Notebook: nanobody edits against an Mth938-like domain

The target is a bacterial Mth938-like domain-containing protein; the chain modelled may be one domain of it. The binder is a nanobody. Structures and binding outcomes here are all computed, none measured, so whether any design really binds is unknown.

Target sequence: MTSGFEIVGALAGGGESADLSAARVEGAQRAGGVGRSPRVAEVGWGRIVVAGVGEFKDVIVYPGGGRAWDWRETGMRHRPGVRPVDVVELLERGADVIVLSRGMDLVLQVDQTALDFLAGKGIEVHVAETREAVRIYNELSEHRAVGALFHSTC

Starting nanobody: QVQLVESGGGLVQAGGSLRLSCAASGFTLSPYLAYWYRQAPGKEREWVAAISRSGDTTRYADSVKGRFTISRDNAKNTVYLQMNSLKPEDTAVYYCNVLHVDDSGDLEEYWGQGTQVTVSA

Predicted structure:
């Protein structure tokens, strides 16, 4: 599977930029010996730019990096949506808070079993439409080991 | 036969230490995330600590940070919980839990039977 694939030459002209009002990360401490969660620089339909990682339609981001989110790896579909199996890598990467996007048209579901599973693992969870999910993620990335699943289409 | 077995529990005075072990048999532990949970009488089971497959990443509940250390030795097929500076409120049955996503994309999860830890004042 092609992790970290970047689309060379993609322009941000049609995309919506993530809120970067804090300018630089101001020395936020690493959580539990993990790397920092990268910021999302831009978000738009079909396009999410993760600083220092790449540009994606679907992306897994976590403390220390991110990669293309390939739904085929677990048989993920819009319904029933995100299941426990779909969030295990975020746990492995050391996330202590997880943001799950619903897509920009709220078509991607988050199954209740995933929410129950994460609560049982001591994980704070936020579920939102993708642009809002990016905003929440970027805010958390300043001081938490945040992981996320972002889906930038429906 | 797949099995997780916890050991190392017992009675200890406040301020003391115990080391719990969780040994896997019938399967190889190295691809699994591992967790410790505990359940005090009359309370819901709560997460205590987590460790990544390689052991490089750990997380702890706020109530145990700085006092407990989760570790693993994949060659010995075992996960550990070192518990220092024990308090009466740490009294509980401690459970080991492991999970991983297999090549078919299916979640595999196992639980141990638990080991009692009792911390006296």
């Amino acid at each position: 599977m092609t992790s970290g694939f970047e689309i060379v030459g993609a322009l941000a002209g049609g995309g919506e930029s993530a809120d970067l009002s804090a300018a630089r990360v101001e020395g936020a401490q690493r959580a539990g010996g993990v790397g920092r969660s990268p910021r999302v620089a831009e978000v738009g339909w079909g396009r999410i730019v993760v600083a220092g990682v790449g540009e994606f339609k679907d992306v897994i981001v976590y403390p220390g990096g991110g990669r293309a989110w390939d739904w085929r790896e677990t048989g993920m579909r819009h319904r029933p949506g995100v299941r426990p199996v779909d969030v295990v890598e975020l746990l492995e990467r050391g996330a202590d808070v997880i943001v799950l996007s619903r897509g920009m048209d709220l078509v991607l579901q988050v199954d209740q079993t995933a929410l129950d599973f994460l609560a049982g693992k001591g994980i704070e969870v936020h579920v939102a439409e993708t642009r809002e999910a990016v905003r929440i993620y970027n805010e958390l990335s300043e001081h938490r080991a945040v992981g996320a699943l972002f889906h930038s289409t429906c | 036969q797949v099995q997780l077995v916890e050991s190392g529990g017992g009675l200890v005075q406040a301020g003391g230490s115990l080391r719990l072990s969780c040994a896997a048999s019938g399967f190889t532990l190295s691809p699994y995330l591992a967790y410790w949970y505990r359940q005090a009488p009359g309370k819901e089971r709560e997460w205590v600590a987590a460790i990544s497959r390689s052991g490089d990443t750990t997380r702890y509940a706020d109530s145990v940070k700085g006092r407990f250390t989760i570790s693993r030795d994949n060659a010995k097929n075992t996960v550990y919980l070192q518990m220092n500076s024990l308090k009466p409120e740490d009294t509980a049955v401690y459970y080991c839990n492991v999970l991983h996503v297999d090549d078919s994309g299916d979640l595999e999860e196992y639980w141990g039977q638990g080991t009692q830890v009792t911390v006296s004042a």

Residues in both chains are counted straight along the sequence, not by an antibody numbering scheme.

The site on the target combines a helix face (V85, V88, L91, E92), nearby F117 and K121, and loops around G32-V34 and G94-D96. It offers greasy patches beside acids and a lysine. In the starting pose, binder L33 rests on target L91 and E92, R53 pairs with E92, and E109 pairs with K121. The starting nanobody is the first incumbent.

1. The mutant carries L33D, R59E and L107S. L33 (CDR1) packs against target L91 and E92. R59 (CDR2) lies against D96 and I123 and hydrogen-bonds to the backbone of K121. L107 (CDR3) lightly meets P84, V85, V88 and F117. If these edits are applied to the binder, binding is predicted to go down by a large margin, so the incumbent stays. The model finds no reliable pose, leaving no new contacts to read. A likely factor is charge: D33 and E59 would put acids near the target's E92 and D96.

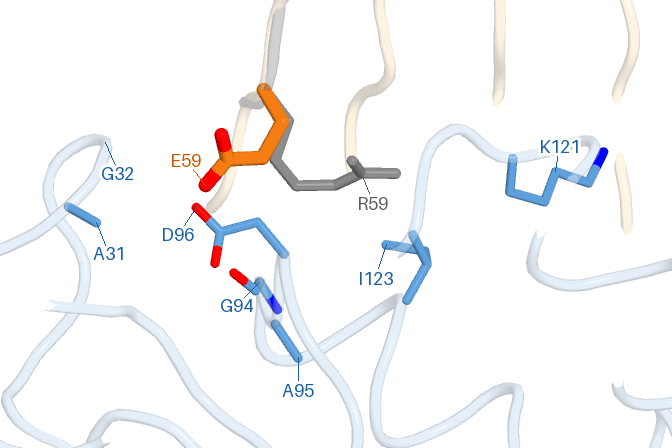
R59E, with the old side chain gray, the new one orange and target residues including D96, K121 and I123 blue, laid onto the earlier pose. Dashes in these pictures mark polar contacts in a single prediction; only those that persist from model to model count as bonds in the text.

2. The mutant carries L33I, D102T and D106E. L33 sits on target L91 and E92; in CDR3, D102 has no steady target contact and D106 only grazes V85. Against the incumbent, this mutant is predicted to win on affinity, and all three edits carry forward. I33 keeps the same two neighbors, T102 still has no steady partner, and E106 still grazes V85. The contacts do not explain the gain, and the edits are not separated.

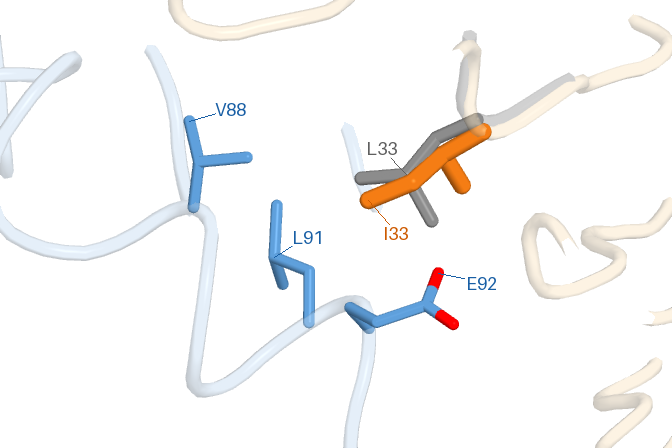
L33I beside target V88, L91 and E92.

3. The mutant carries S52Y, R53Y and T58M, all in CDR2. S52 is only lightly in contact with target E92. R53 packs on E92, forms a salt bridge with it, and adds a hydrogen bond from its own backbone. T58 has no steady contact. Placed in the incumbent, these edits are predicted to shift binding unfavorably and strongly; none is kept. The complex is not placed with confidence. One plausible cost is the loss of R53's positive charge opposite E92.

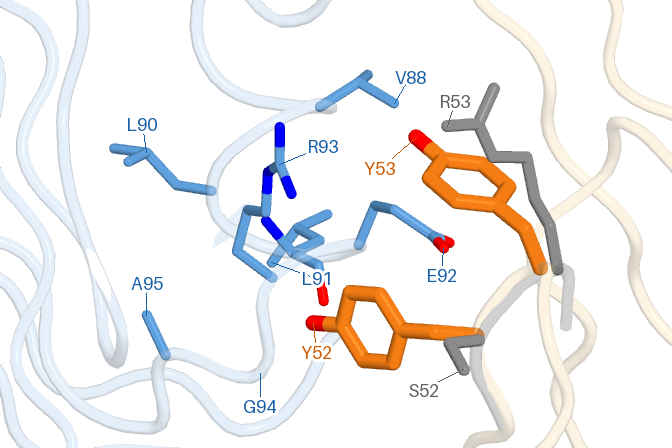
S52Y and R53Y near target L91, E92, R93 and G94, laid onto the earlier pose.

4. The mutant carries T57Q and E109L. T57 (CDR2) packs on target V34 and G94; E109 (CDR3) holds a salt bridge with K121. If both edits are applied, binding is predicted to go down sharply, and the incumbent stands. Q57 reaches V34, R93 and G94, but L109 has no steady contact. The pose shifts, bringing binder D56 close to E92, acid against acid. The lost E109-K121 pair probably contributes, though the edits came together.

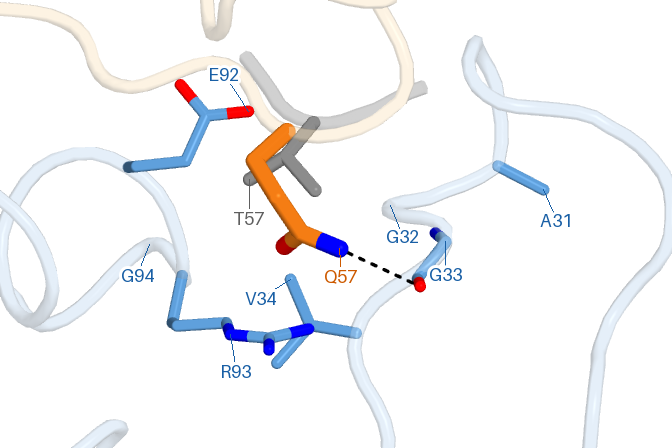
T57Q near target V34, E92, R93 and G94.

5. The mutant carries V101I and G105Y, both in CDR3. V101 packs on target V85 and V88, while G105 lightly meets E73, T74 and V85. Against the incumbent, the mutant is predicted to tie on affinity, so neither edit is adopted. I101 keeps its valine neighbors and gains a backbone hydrogen bond to E92; Y105 packs on E73 and T74 and hydrogen-bonds to E73. The pose shifts: R59 bonds to the backbone of G122 and L107 packs on V88, but R53 loses its backbone bond to E92. The gains and the loss may roughly cancel.

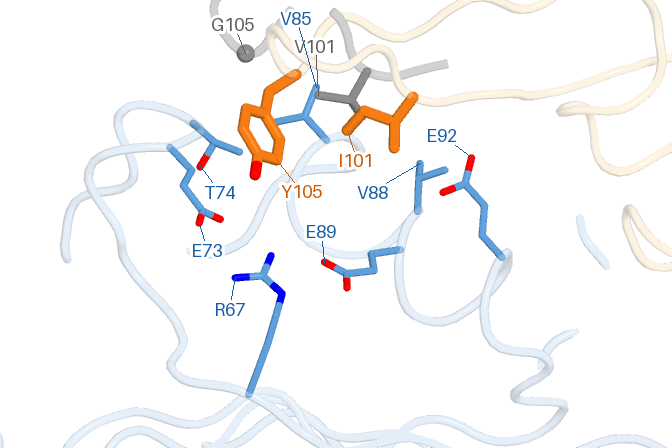
V101I and G105Y near target E73, T74, V85, V88 and E92.

6. The mutant carries L99Y and E106Y, again in CDR3. L99 packs on target V88 and F117; E106 barely meets V85. Placed in the incumbent, the pair is predicted to shift binding unfavorably by a wide margin, and the incumbent is unchanged. No trustworthy pose emerges. Tyrosine is larger and more polar than leucine, so it may fit poorly at 99, but E106Y could share the blame.

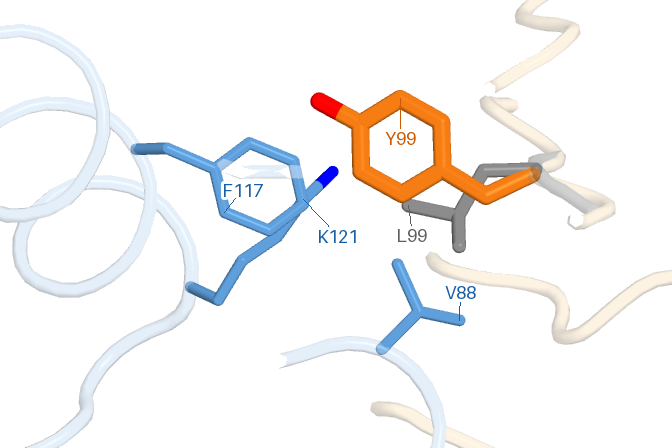
L99Y near target V88, F117 and K121, laid onto the earlier pose.

7. The mutant carries I33L and R53K. I33 packs on target L91 and E92; R53 has its salt bridge, packing and backbone hydrogen bond at E92. If the two edits are applied, binding is predicted to stay flat, and I33 and R53 remain. L33 touches the same pair. K53 keeps the packing and the backbone bond, though the salt bridge no longer appears. Lysine's retained positive charge may be enough beside E92.

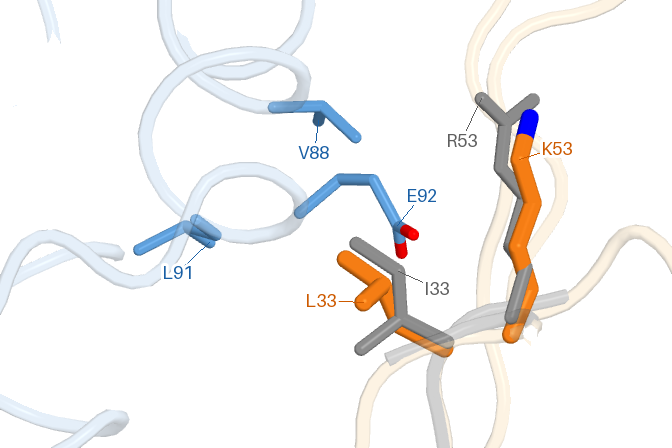
I33L and R53K near target V88, L91 and E92.

8. The mutant carries Y35S, D56Y and R59I. Y35 (CDR1) packs on target K121, D56 (CDR2) lightly meets G32 and G33, and R59 lies on D96 and I123 while bonding to the backbone of K121. Against the incumbent, the mutant is predicted to lose heavily on affinity, and nothing carries over. The modelled pose is too uncertain to interpret. S35 is much smaller than tyrosine and I59 has no charge to offer D96; either change could hurt.

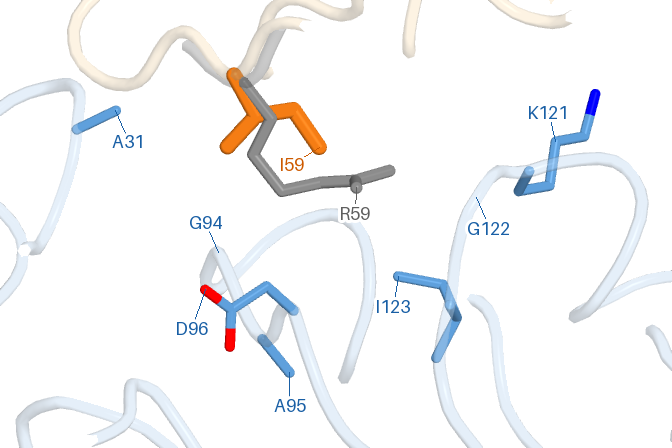
R59I near target D96, K121, G122 and I123, laid onto the earlier pose.

9. The mutant carries T57V, L99T and G105L. T57 packs on target V34 and G94, L99 on V88 and F117, and G105 lightly meets E73, T74 and V85. Placed in the incumbent, the trio is predicted to shift binding unfavorably, and the incumbent stays. V57 keeps only V34. T99 keeps F117 and hydrogen-bonds to K121, L105 packs on T74, and L107 now packs on F117. In the shifted pose, framework Y37 loses its hydrogen bond to K121. That loss may matter, but no single edit can be blamed.

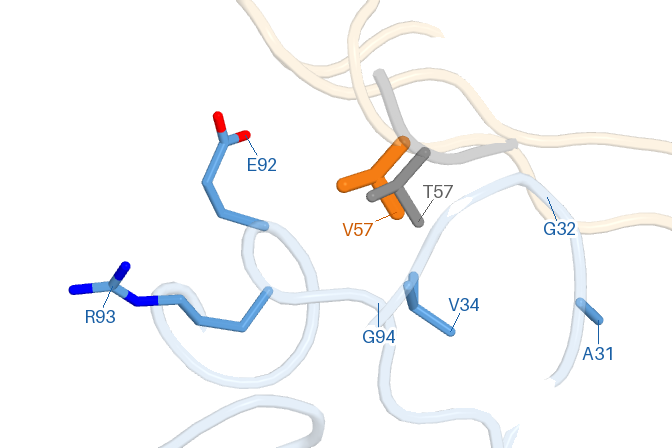
T57V near target V34, E92, R93 and G94.

10. The mutant carries R53H, L99Y and E109D. R53 pairs with target E92, L99 packs on V88 and F117, and E109 pairs with K121. If all three are applied, binding is predicted to go down by a large margin; the incumbent holds. The model does not commit to a pose. D109 keeps the negative charge but is shorter, so its reach to K121 may suffer. The other two edits remain equally open to suspicion.

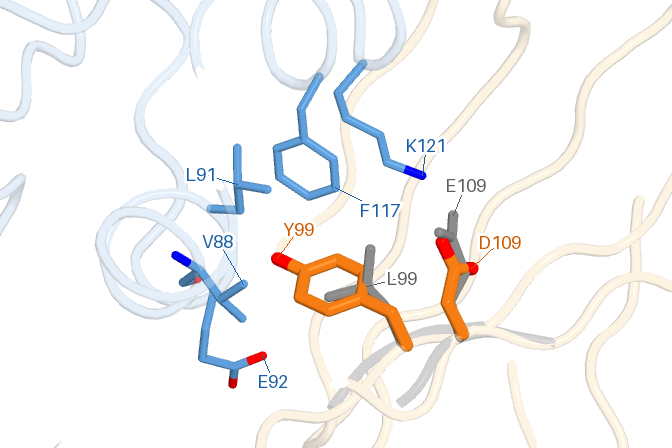
L99Y and E109D near target V88, F117 and K121, laid onto the earlier pose.

11. The mutant carries one edit, L99V, in CDR3. L99 packs on target V88 and F117. Against the incumbent, the mutant is predicted to win on affinity, and V99 carries forward. V99 still packs on F117 but no longer on V88, so the contact list does not account for the gain. Perhaps a smaller nonpolar side chain simply sits more comfortably here.

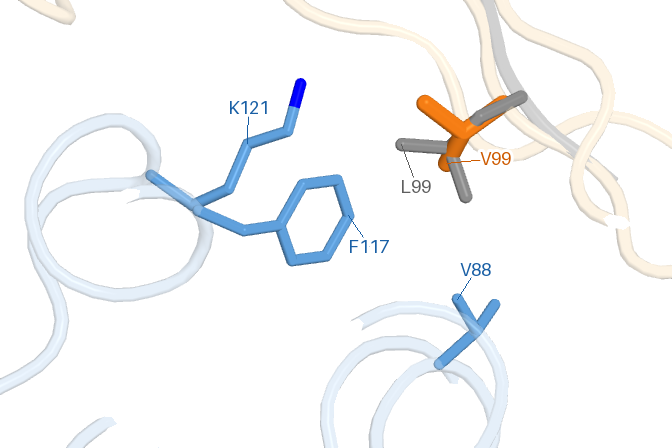
L99V near target V88, F117 and K121.

12. The mutant again carries a single edit, R53L. R53 packs on target E92, forms a salt bridge with it, and adds a backbone hydrogen bond. Placed in the incumbent, R53L is predicted to shift binding unfavorably, so R53 stays. L53 keeps the packing and the backbone bond; only the salt bridge disappears. With no other edit present, the lost positive charge is the likeliest reason.

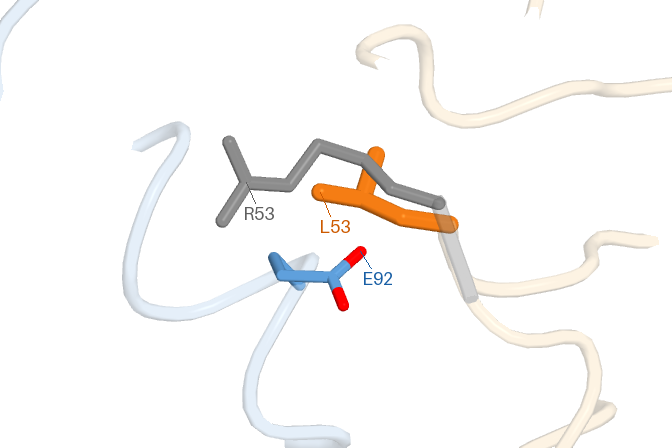
R53L beside target E92.

13. The mutant carries S52R, R53S and G105L. S52 only brushes target E92, R53 pairs with E92, and G105 lightly meets E73, T74 and V85. If these edits are applied, binding is predicted to go down sharply, and the incumbent is kept. Yet R52 packs on E92, R93 and G94 and hydrogen-bonds to the backbone of E92 and R93. S53 hydrogen-bonds to E92, L105 packs on E73, and T57 bonds to the backbone of G32. More contacts do not mean a better prediction here; crowding R52 against the like-charged R93 may be one cost.

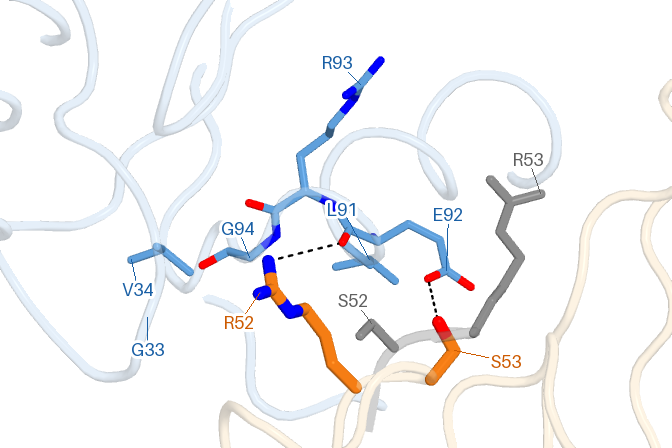
S52R and R53S near target V34, E92, R93 and G94.

14. The mutant carries S52F, R53N and E109D. S52 lightly meets target E92, R53 pairs with E92, and E109 pairs with K121. Against the incumbent, the mutant is predicted to lose on affinity by a wide margin, and no edit is retained. Its pose cannot be read with confidence. N53 is neutral, so it cannot replace R53's charge pairing; the effects of F52 and D109 remain tangled with that change.

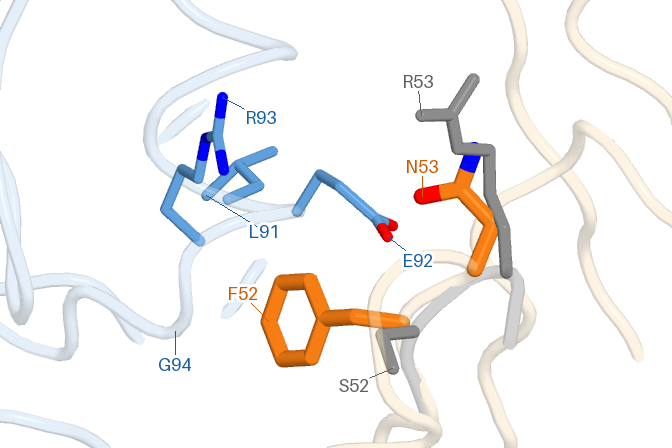
S52F and R53N near target L91, E92, R93 and G94, laid onto the earlier pose.

15. The mutant carries Y35Q and S52N. Y35 packs on target K121, and S52 lightly touches E92. Placed in the incumbent, the two edits are predicted to shift binding unfavorably and strongly, leaving the incumbent in place. No dependable pose results. Q35 lacks tyrosine's aromatic ring, which may weaken the packing on K121, but this mutant does not isolate it from S52N.

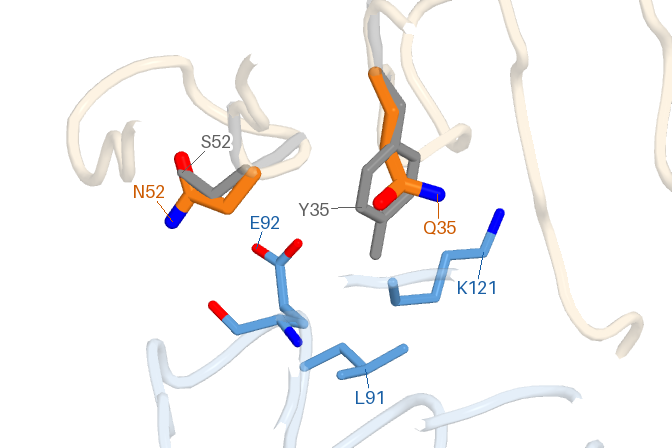
Y35Q and S52N near target L91, E92 and K121, laid onto the earlier pose.

16. The mutant carries Y35N, S52D and L107A. Y35 packs on target K121, S52 lightly touches E92, and L107 has slight contact with P84, V85, V88 and F117. If the edits are applied, binding is predicted to go down by a large margin, and the incumbent remains. The model again offers no firm placement. D52 would bring a negative charge near E92, a plausible penalty alongside the smaller side chains at 35 and 107.

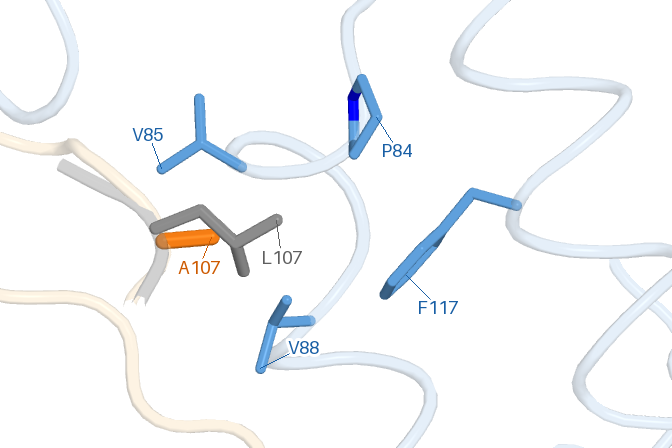
L107A near target P84, V85, V88 and F117, laid onto the earlier pose.

17. The mutant carries S52N and T57I, both in CDR2. S52 only grazes target E92; T57 packs on V34. Against the incumbent, the mutant is predicted to win on affinity, and both edits are adopted. N52 packs on E92 and hydrogen-bonds to its backbone, while I57 packs on V34, R93 and G94. The wider contact probably helps, though the share owed to each edit is unknown.

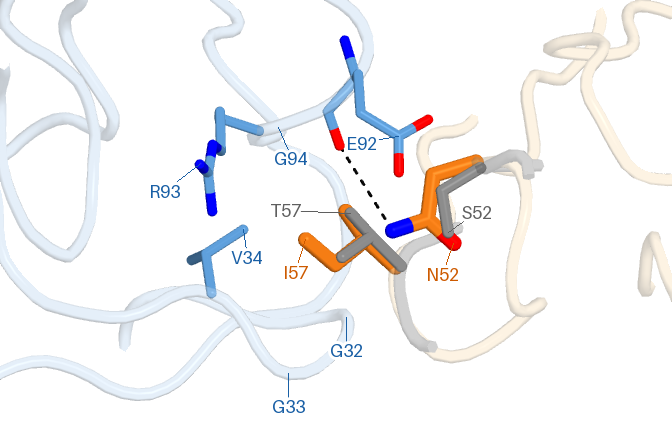
S52N and T57I near target V34, E92, R93 and G94.

This last mutant is the overall best, and it is predicted to bind far better than the starting nanobody. It carries L33I, S52N, T57I, L99V, D102T and D106E.

Final nanobody: QVQLVESGGGLVQAGGSLRLSCAASGFTLSPYIAYWYRQAPGKEREWVAAINRSGDITRYADSVKGRFTISRDNAKNTVYLQMNSLKPEDTAVYYCNVVHVTDSGELEEYWGQGTQVTVSA

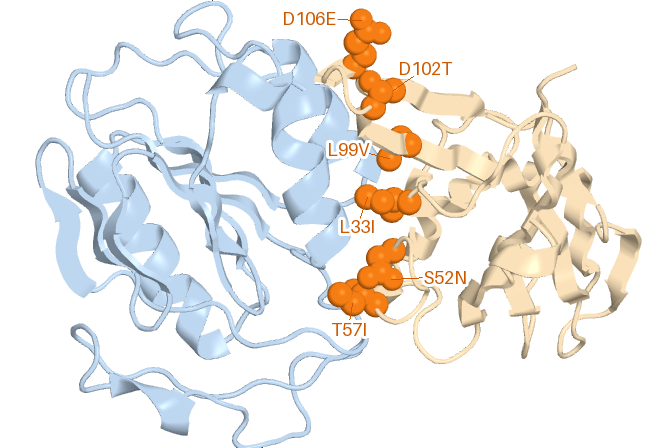
The whole final complex, target pale blue and binder pale orange, with side chains that differ from the start as orange spheres.

What this target wants from a binder, as far as the predictions go, is charge matched to charge around a nonpolar center. At 53, facing target E92, they favor a positive side chain: R53L alone is worse, while lysine, tested with I33L, holds level. At 109, facing K121, they favor glutamate; leucine and aspartate appear only in much worse combinations. Arginine at 59, near D96, is also the safer choice, though its replacements were never tested alone.

Position 33 favors leucine or isoleucine against L91, with no clear preference between them. Position 99 favors valine over leucine, the clearest single gain; tyrosine and threonine appear only in losing groups. Keep tyrosine at 35 by K121, since serine, glutamine and asparagine all coincide with large losses. Valine or isoleucine serves at 101 beside V85 and V88.

At 52 and 57, asparagine and isoleucine are favored as a pair. S52N also appears in a poor mutant with Y35Q, which casts more suspicion on the change at 35. Avoid acids near E92 and D96, avoid giving up the charge at 53, and do not judge an edit by its number of contacts alone.